Student: The target is a retrotransposon gag domain-containing protein from Puccinia.

Target sequence: MAEPEVIESVKIKPPHGKSLKFDGTNVERFLSQYQVAACLDRASGRDMAKQLFFFVDDSLLDVLETLEGYEPPDWPKLKASMLSYWEDIDSAKFTTSDIKALKEDWLTRGGVSSVSDYQALRKEWEPIQSYLVVKGHIESVEEIRNDFYQSFWLASRRESGTNFSRMKR

Starting minibinder: SDYEAELEELIKDFTPEEREEIRRLVRRIEEGDLEEAEEAKEEARDLIWEILARVPEGQIGQKAFLDLYRFVMRVYREKKARARQ

Predicted structure:
Amino acid sequence: MAEPEVIESVKIKPPHGKSLKFDGTNVERFLSQYQVAACLDRASGRDMAKQLFFFVDDSLLDVLETLEGYEPPDWPKLKASMLSYWEDIDSAKFTTSDIKALKEDWLTRGGVSSVSDYQALRKEWEPIQSYLVVKGHIESVEEIRNDFYQSFWLASRRESGTNFSRMKR
Amino acid sequence: SDYEAELEELIKDFTPEEREEIRRLVRRIEEGDLEEAEEAKEEARDLIWEILARVPEGQIGQKAFLDLYRFVMRVYREKKARARQ
Repeated sequence: MAEPEVIESVKIKPPHGKSLKFDGTNVERFLSQYQVAACLDRASGRDMAKQLFFFVDDSLLDVLETLEGYEPPDWPKLKASMLSYWEDIDSAKFTTSDIKALKEDWLTRGGVSSVSDYQALRKEWEPIQSYLVVKGHIESVEEIRNDFYQSFWLASRRESGTNFSRMKR
Repeated sequence: SDYEAELEELIKDFTPEEREEIRRLVRRIEEGDLEEAEEAKEEARDLIWEILARVPEGQIGQKAFLDLYRFVMRVYREKKARARQ
């Protein structure tokens, strides 16, 4: 008869008294924080899979229960399942690279030089800016203010003189 | 109370000692003031974790722990909602 198994599990605790709770957004950041907390407590992958529900908002527990790797507990599978389910939702629209790409596109077109150009820029810019702020990719519009200003750079130079040296034509 | 029958089904696979501890904590959530209810809720969370940590794999399924945790959190939220009236 095998000996009774005594499994020494560890309780995963948020470091430094911080709240650690997944609310359905920023899944990669949450998983990174959870893995750091688990590492500091020397938790096994089994511990991580079994205890994850303590750190997930109540409204999401029904989804968690359906994910591969939840039962039977398997941390690599559960992590991949969470990324698959929530990463598409989180990253569906825009990143900070999209603001920079928009700015570069306007510069390639010669910059913003008219009221019509300004209105077109705002129409493209506003949805990206709103998304980035709401999803927490930037803390405020100040972080991308210089990129907005730079969209006008070449147009300003063209108004004061002739200059084709910026781009291939 | 309204919760008693539901709780008994949720804890049926736990030991008599564990069941009595869980019953006591749920009663504290229900019957205490909001401060006592919050303390009892946190103690119940810790107790569920301790049981989960010591139960051999396969003896009590993950669903049982999740269902019990969900129940405790619901009792607390409903208590909190009533206190705001």

Tutor: Every structure and every effect on binding discussed here is computed rather than measured.

Student: What does the binder replacement W49Q do?

Tutor: It is expected to enhance affinity greatly. On binder helix 3, tryptophan lies against target K11 and F54 and hydrogen-bonds to Q51. Glutamine keeps those contacts and adds a hydrogen bond to the target's I12 backbone, which plausibly suits its slimmer, polar side chain. This variant becomes the working design.

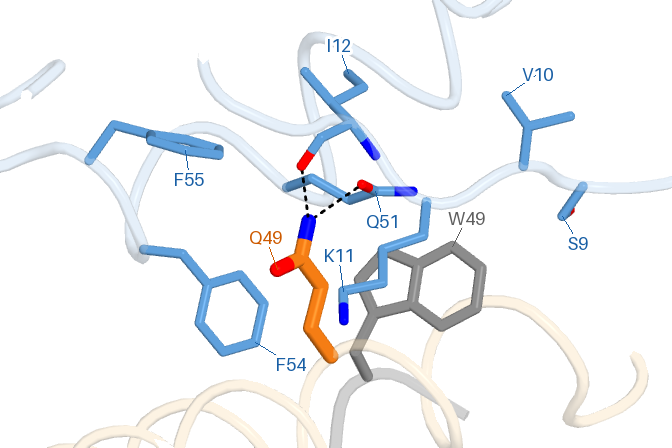
W49Q near target K11, I12, Q51 and F54, with the old side chain gray, the new one orange and target residues blue. Dashes in these pictures mark polar contacts in a single prediction; a bond that most other predictions lack is treated as absent in the text.

Student: What about L52M with R70P?

Tutor: Predicted binding is far weaker, and no reliable bound arrangement emerges. Binder L52 normally touches target K50, F53 and F54, while binder R70 forms salt bridges with target D62 and E65. Proline removes that charge and may distort helix 4, though either replacement could be responsible.

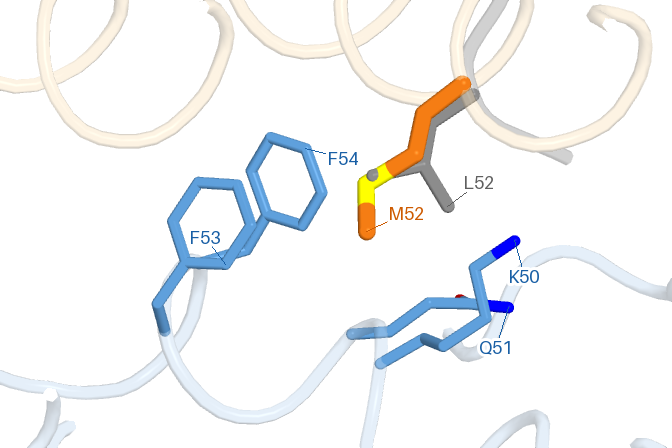
L52M beside target K50, Q51, F53 and F54.

Student: And Q49K?

Tutor: It is predicted to diminish binding sharply. The binder cannot be placed with confidence, so the reason is an inference: lysine lacks glutamine's amide and brings positive charge close to target K11.

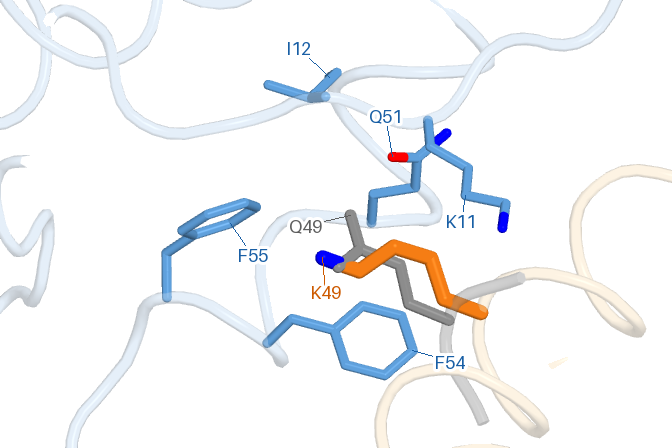
Q49K near target K11, I12, Q51 and F54.

Student: How does Q49W with L66I fare?

Tutor: This is expected to be a much weaker binder, with no dependable pose. It undoes the glutamine replacement and reshapes binder residue 66, whose leucine nestles among target F53, L61, E65 and Y70. Isoleucine's own share is unclear.

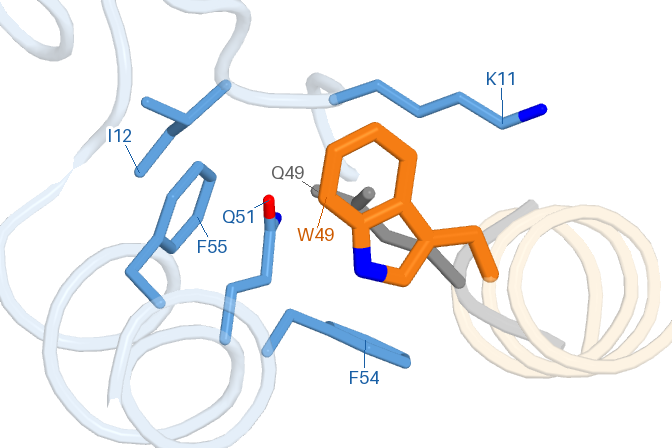
Q49W beside target K11, I12, Q51 and F54.

Student: Suppose Q49W comes with I48V instead?

Tutor: The predicted effect is again strongly negative, and the placement uncertain. Besides giving up glutamine, this variant shortens a binder side chain that rests on target F54, possibly loosening that packing.

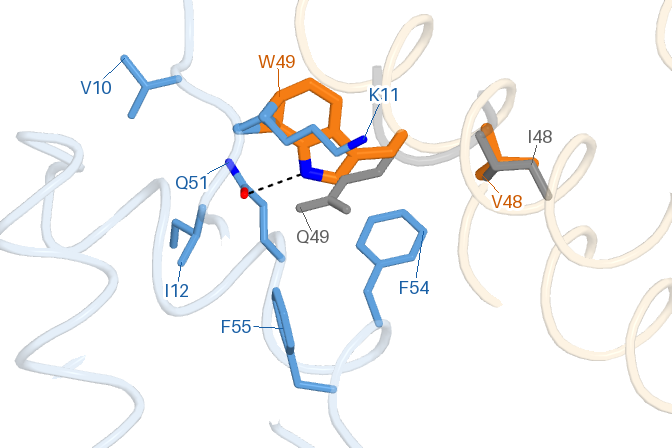
Q49W and I48V near target K11, I12, Q51 and F54.

Student: What happens with A53V and P56S?

Tutor: Predicted binding is stronger, and both enter the working design. On helix 3, alanine only grazes the target, whereas the larger valine fits against its S9, V10 and K11. Binder E50 also gains a salt bridge to target K11. Binder loop position 56 makes no lasting contact either way, so valine is the likelier contributor, although it isn't tested alone.

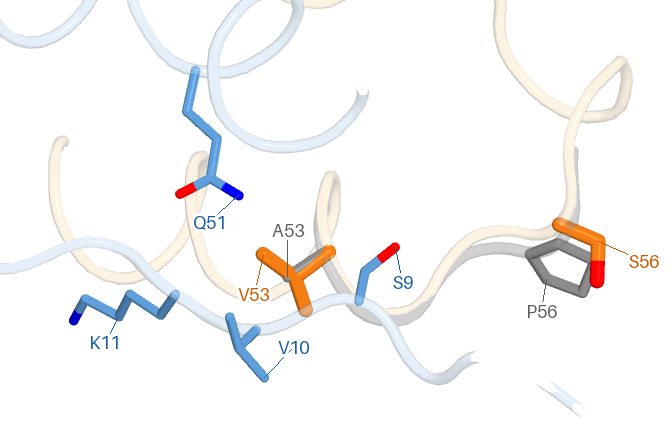
A53V and P56S, with target S9, V10, K11 and Q51.

Student: How about L52F with F71L?

Tutor: Predicted binding is essentially unchanged, so neither is kept. The new ring touches target K50, Q51 and F54, but binder positions 52 and 65 both lose contact with target F53, suggesting a trade of contacts. Binder position 71 has no consistent target partner before or after.

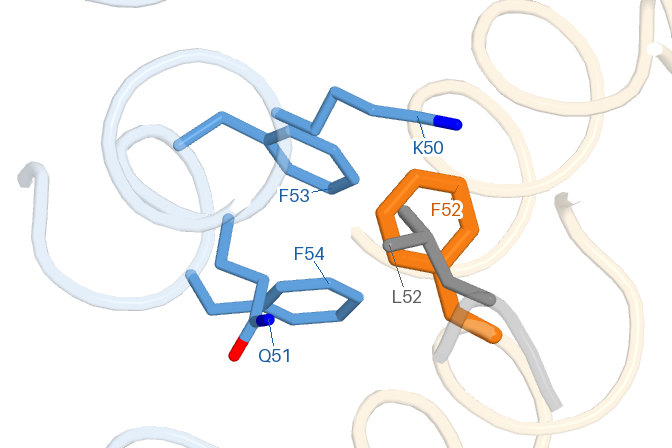
L52F among target K50, Q51, F53 and F54.

Student: And F65L with Y69R?

Tutor: The pair is expected to reduce affinity greatly. Both original rings on helix 4 cover target F53, and the tyrosine also meets F54 and L61. Leucine scarcely reaches F53. Arginine still touches it and gains backbone hydrogen bonds and a salt bridge to target D58, but these apparently cannot repay the lost packing.

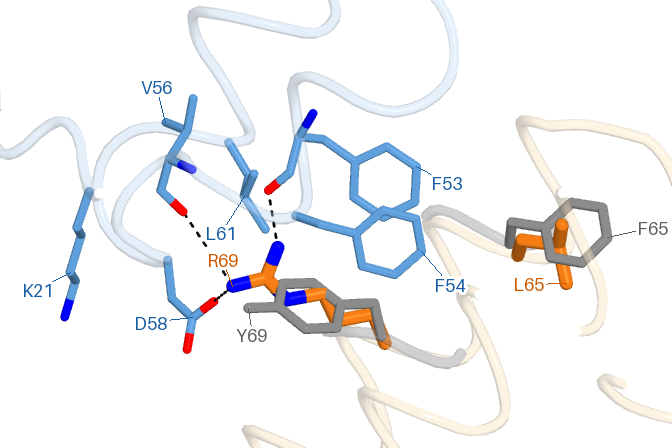
Y69R and F65L near target F53, F54, V56, D58 and L61.

Student: What does Q62N do?

Tutor: The predicted effect is neutral, and glutamine stays. The shorter amide on helix 4 loses a hydrogen bond to the target's K50 backbone, but new ones to target Y70 and E71 may compensate.

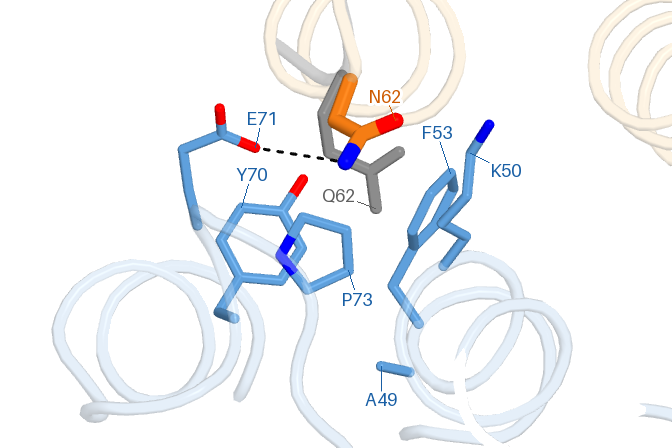
Q62N beside target K50, Y70 and E71.

Student: What about Q49W with M73G?

Tutor: Expected affinity stays about level, so neither is adopted. Tryptophan loses the bond to target I12 but touches F55. Glycine on helix 4 gives up contact with target D58, which now pairs with binder R45. The replacements may offset each other, or tryptophan may cost less in this background.

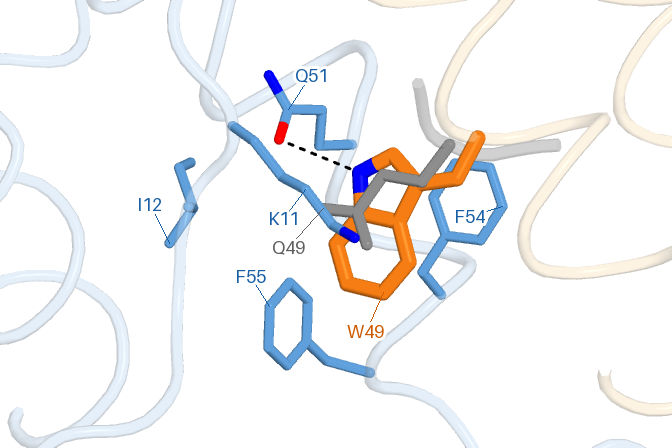
Q49W near target K11, I12, Q51, F54 and F55.

Student: And Q49F with E57D?

Tutor: Predicted binding is weaker. Phenylalanine lies against target K11, Q51, F54 and F55, but cannot make glutamine's hydrogen bonds. That seems the likelier cause, since aspartate in the binder's loop keeps the salt bridge to target R46 and adds one to K50.

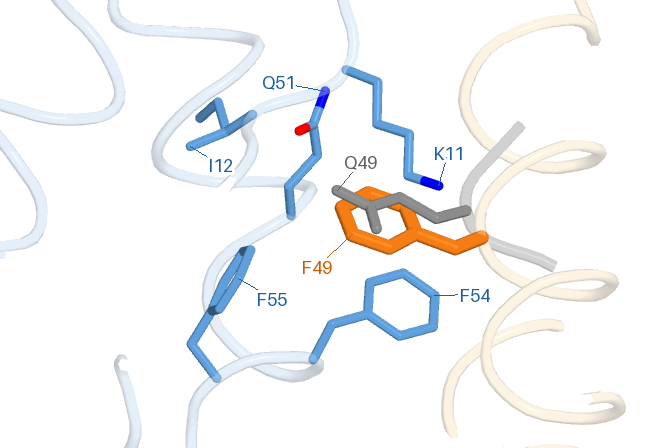
Q49F among target K11, I12, Q51, F54 and F55.

Student: How does L52E with R70L turn out?

Tutor: It is predicted to diminish binding severely. Glutamate still touches target K50 but abandons F53 and F54, whose rings are poor partners for a charge. Leucine meets target L61 but cannot form arginine's salt bridges to D62 and E65. Either loss could matter.

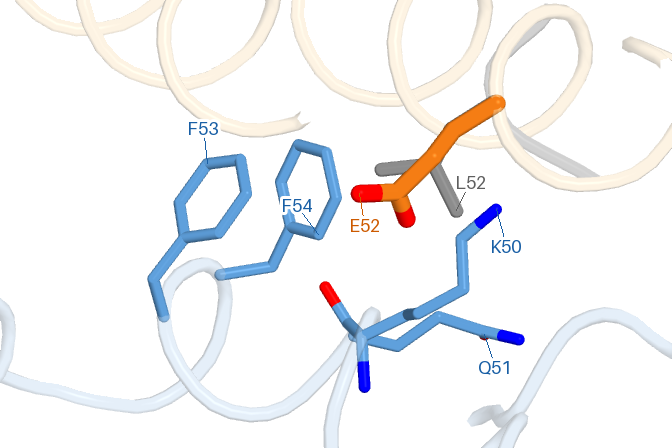
L52E beside target K50, Q51, F53 and F54.

Student: What does F65L do alone?

Tutor: It is expected to reduce affinity. Leucine only brushes target F53, which suggests that the aromatic ring's reach matters, and binder E50 loses its salt bridge to target K11. The drop is smaller than when Y69R accompanies it, implying that arginine adds its own cost there.

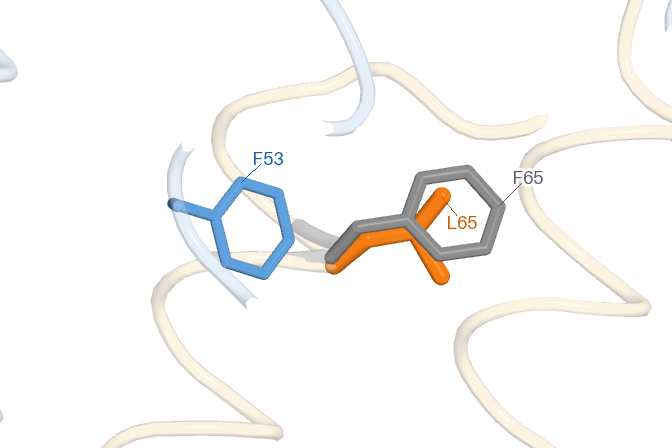
F65L next to target F53.

Student: And R45V with E57Y?

Tutor: Predicted binding is much the same, and the working design stands. Valine on helix 3 still touches target F54 but loses the hydrogen bond to its backbone. Tyrosine exchanges a salt bridge for packing against target R46, P72 and P73 and a hydrogen bond to E71. Gains and losses may balance.

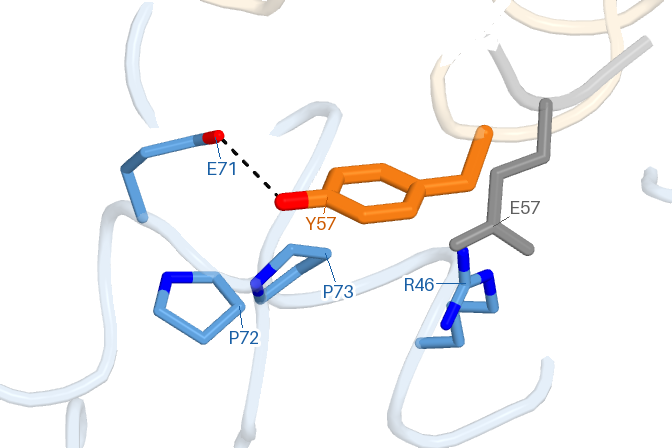
E57Y near target R46, E71, P72 and P73.

Student: What about E50D with M73G?

Tutor: The pair is predicted to boost binding, and both join the working design. Aspartate preserves glutamate's contacts with target K11, while glycine hardly reaches target D58, so direct contacts don't explain the gain. Elsewhere, binder R45 leaves target F54 to pair with D58, and binder Y69 hydrogen-bonds to target K21. Removing methionine may make room, since R45 switches in both M73G variants, but neither replacement is isolated.

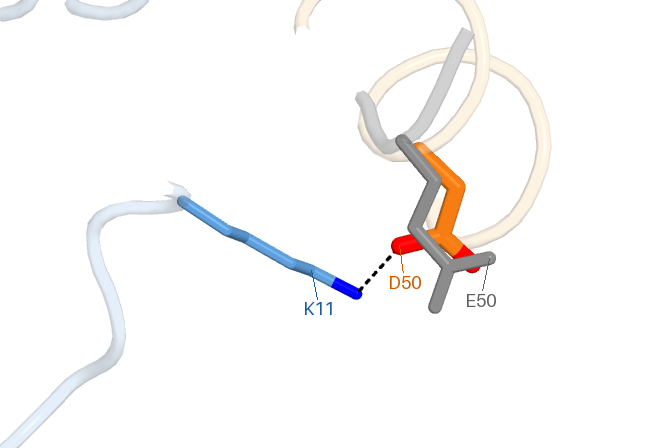
E50D next to target K11.

Student: And Q49M with F65L?

Tutor: This is expected to be a far weaker binder. Methionine touches target K11, F54 and F55 but loses the hydrogen bonds to I12 and Q51, while leucine again falls short of target F53. Binder R45 also loses its salt bridge to target D58. These losses probably add up.

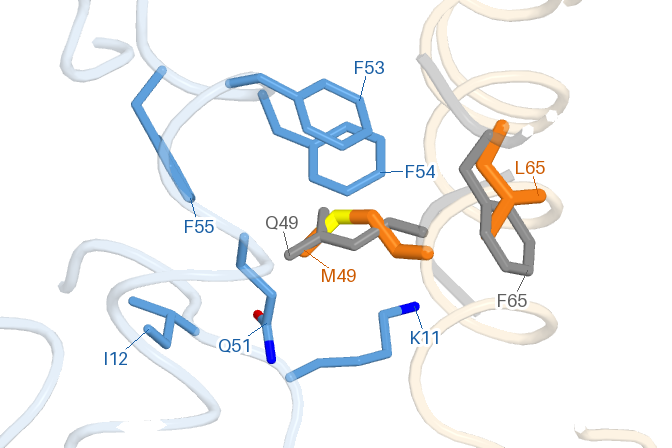
Q49M and F65L near target K11, I12, Q51, F53 and F54.

Student: Which design is best overall?

Tutor: The one carrying W49Q, E50D, A53V, P56S and M73G. Its modelled interface is confident, and its predicted binding is far stronger than the starting design's.

Final sequence: SDYEAELEELIKDFTPEEREEIRRLVRRIEEGDLEEAEEAKEEARDLIQDILVRVSEGQIGQKAFLDLYRFVGRVYREKKARARQ

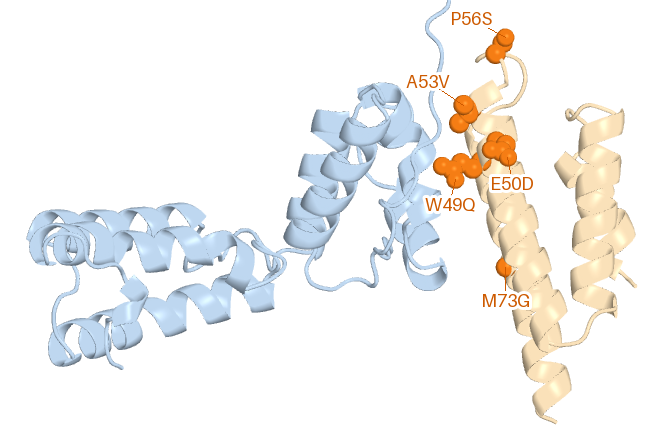
The whole final complex, with the target pale blue, the binder pale orange and side chains that differ from the start as orange spheres.

Student: So what does this target want from a binder?

Tutor: The predictions favor hydrophobic cover for target F53, F54 and L61, supplied by binder I48, L52, F65, L66 and Y69, with aromatic rings at 65 and 69. Beside the target's S9 to I12 loop, they favor glutamine at binder 49 for hydrogen bonding, and probably valine at 53 for packing.

Complementary charges surround this core: binder D46 and D50 face target K11, binder R70 faces target D62 and E65, and binder R45 and R77 face target D58, perhaps helped by a small residue at binder 73. Binder positions 45, 57 and 62 tolerate some change. The predictions argue against lysine at 49 and leucine at 65 and, from paired replacements only, against nonpolar residues at 49, charge at 52 or 69, and giving up arginine at 70.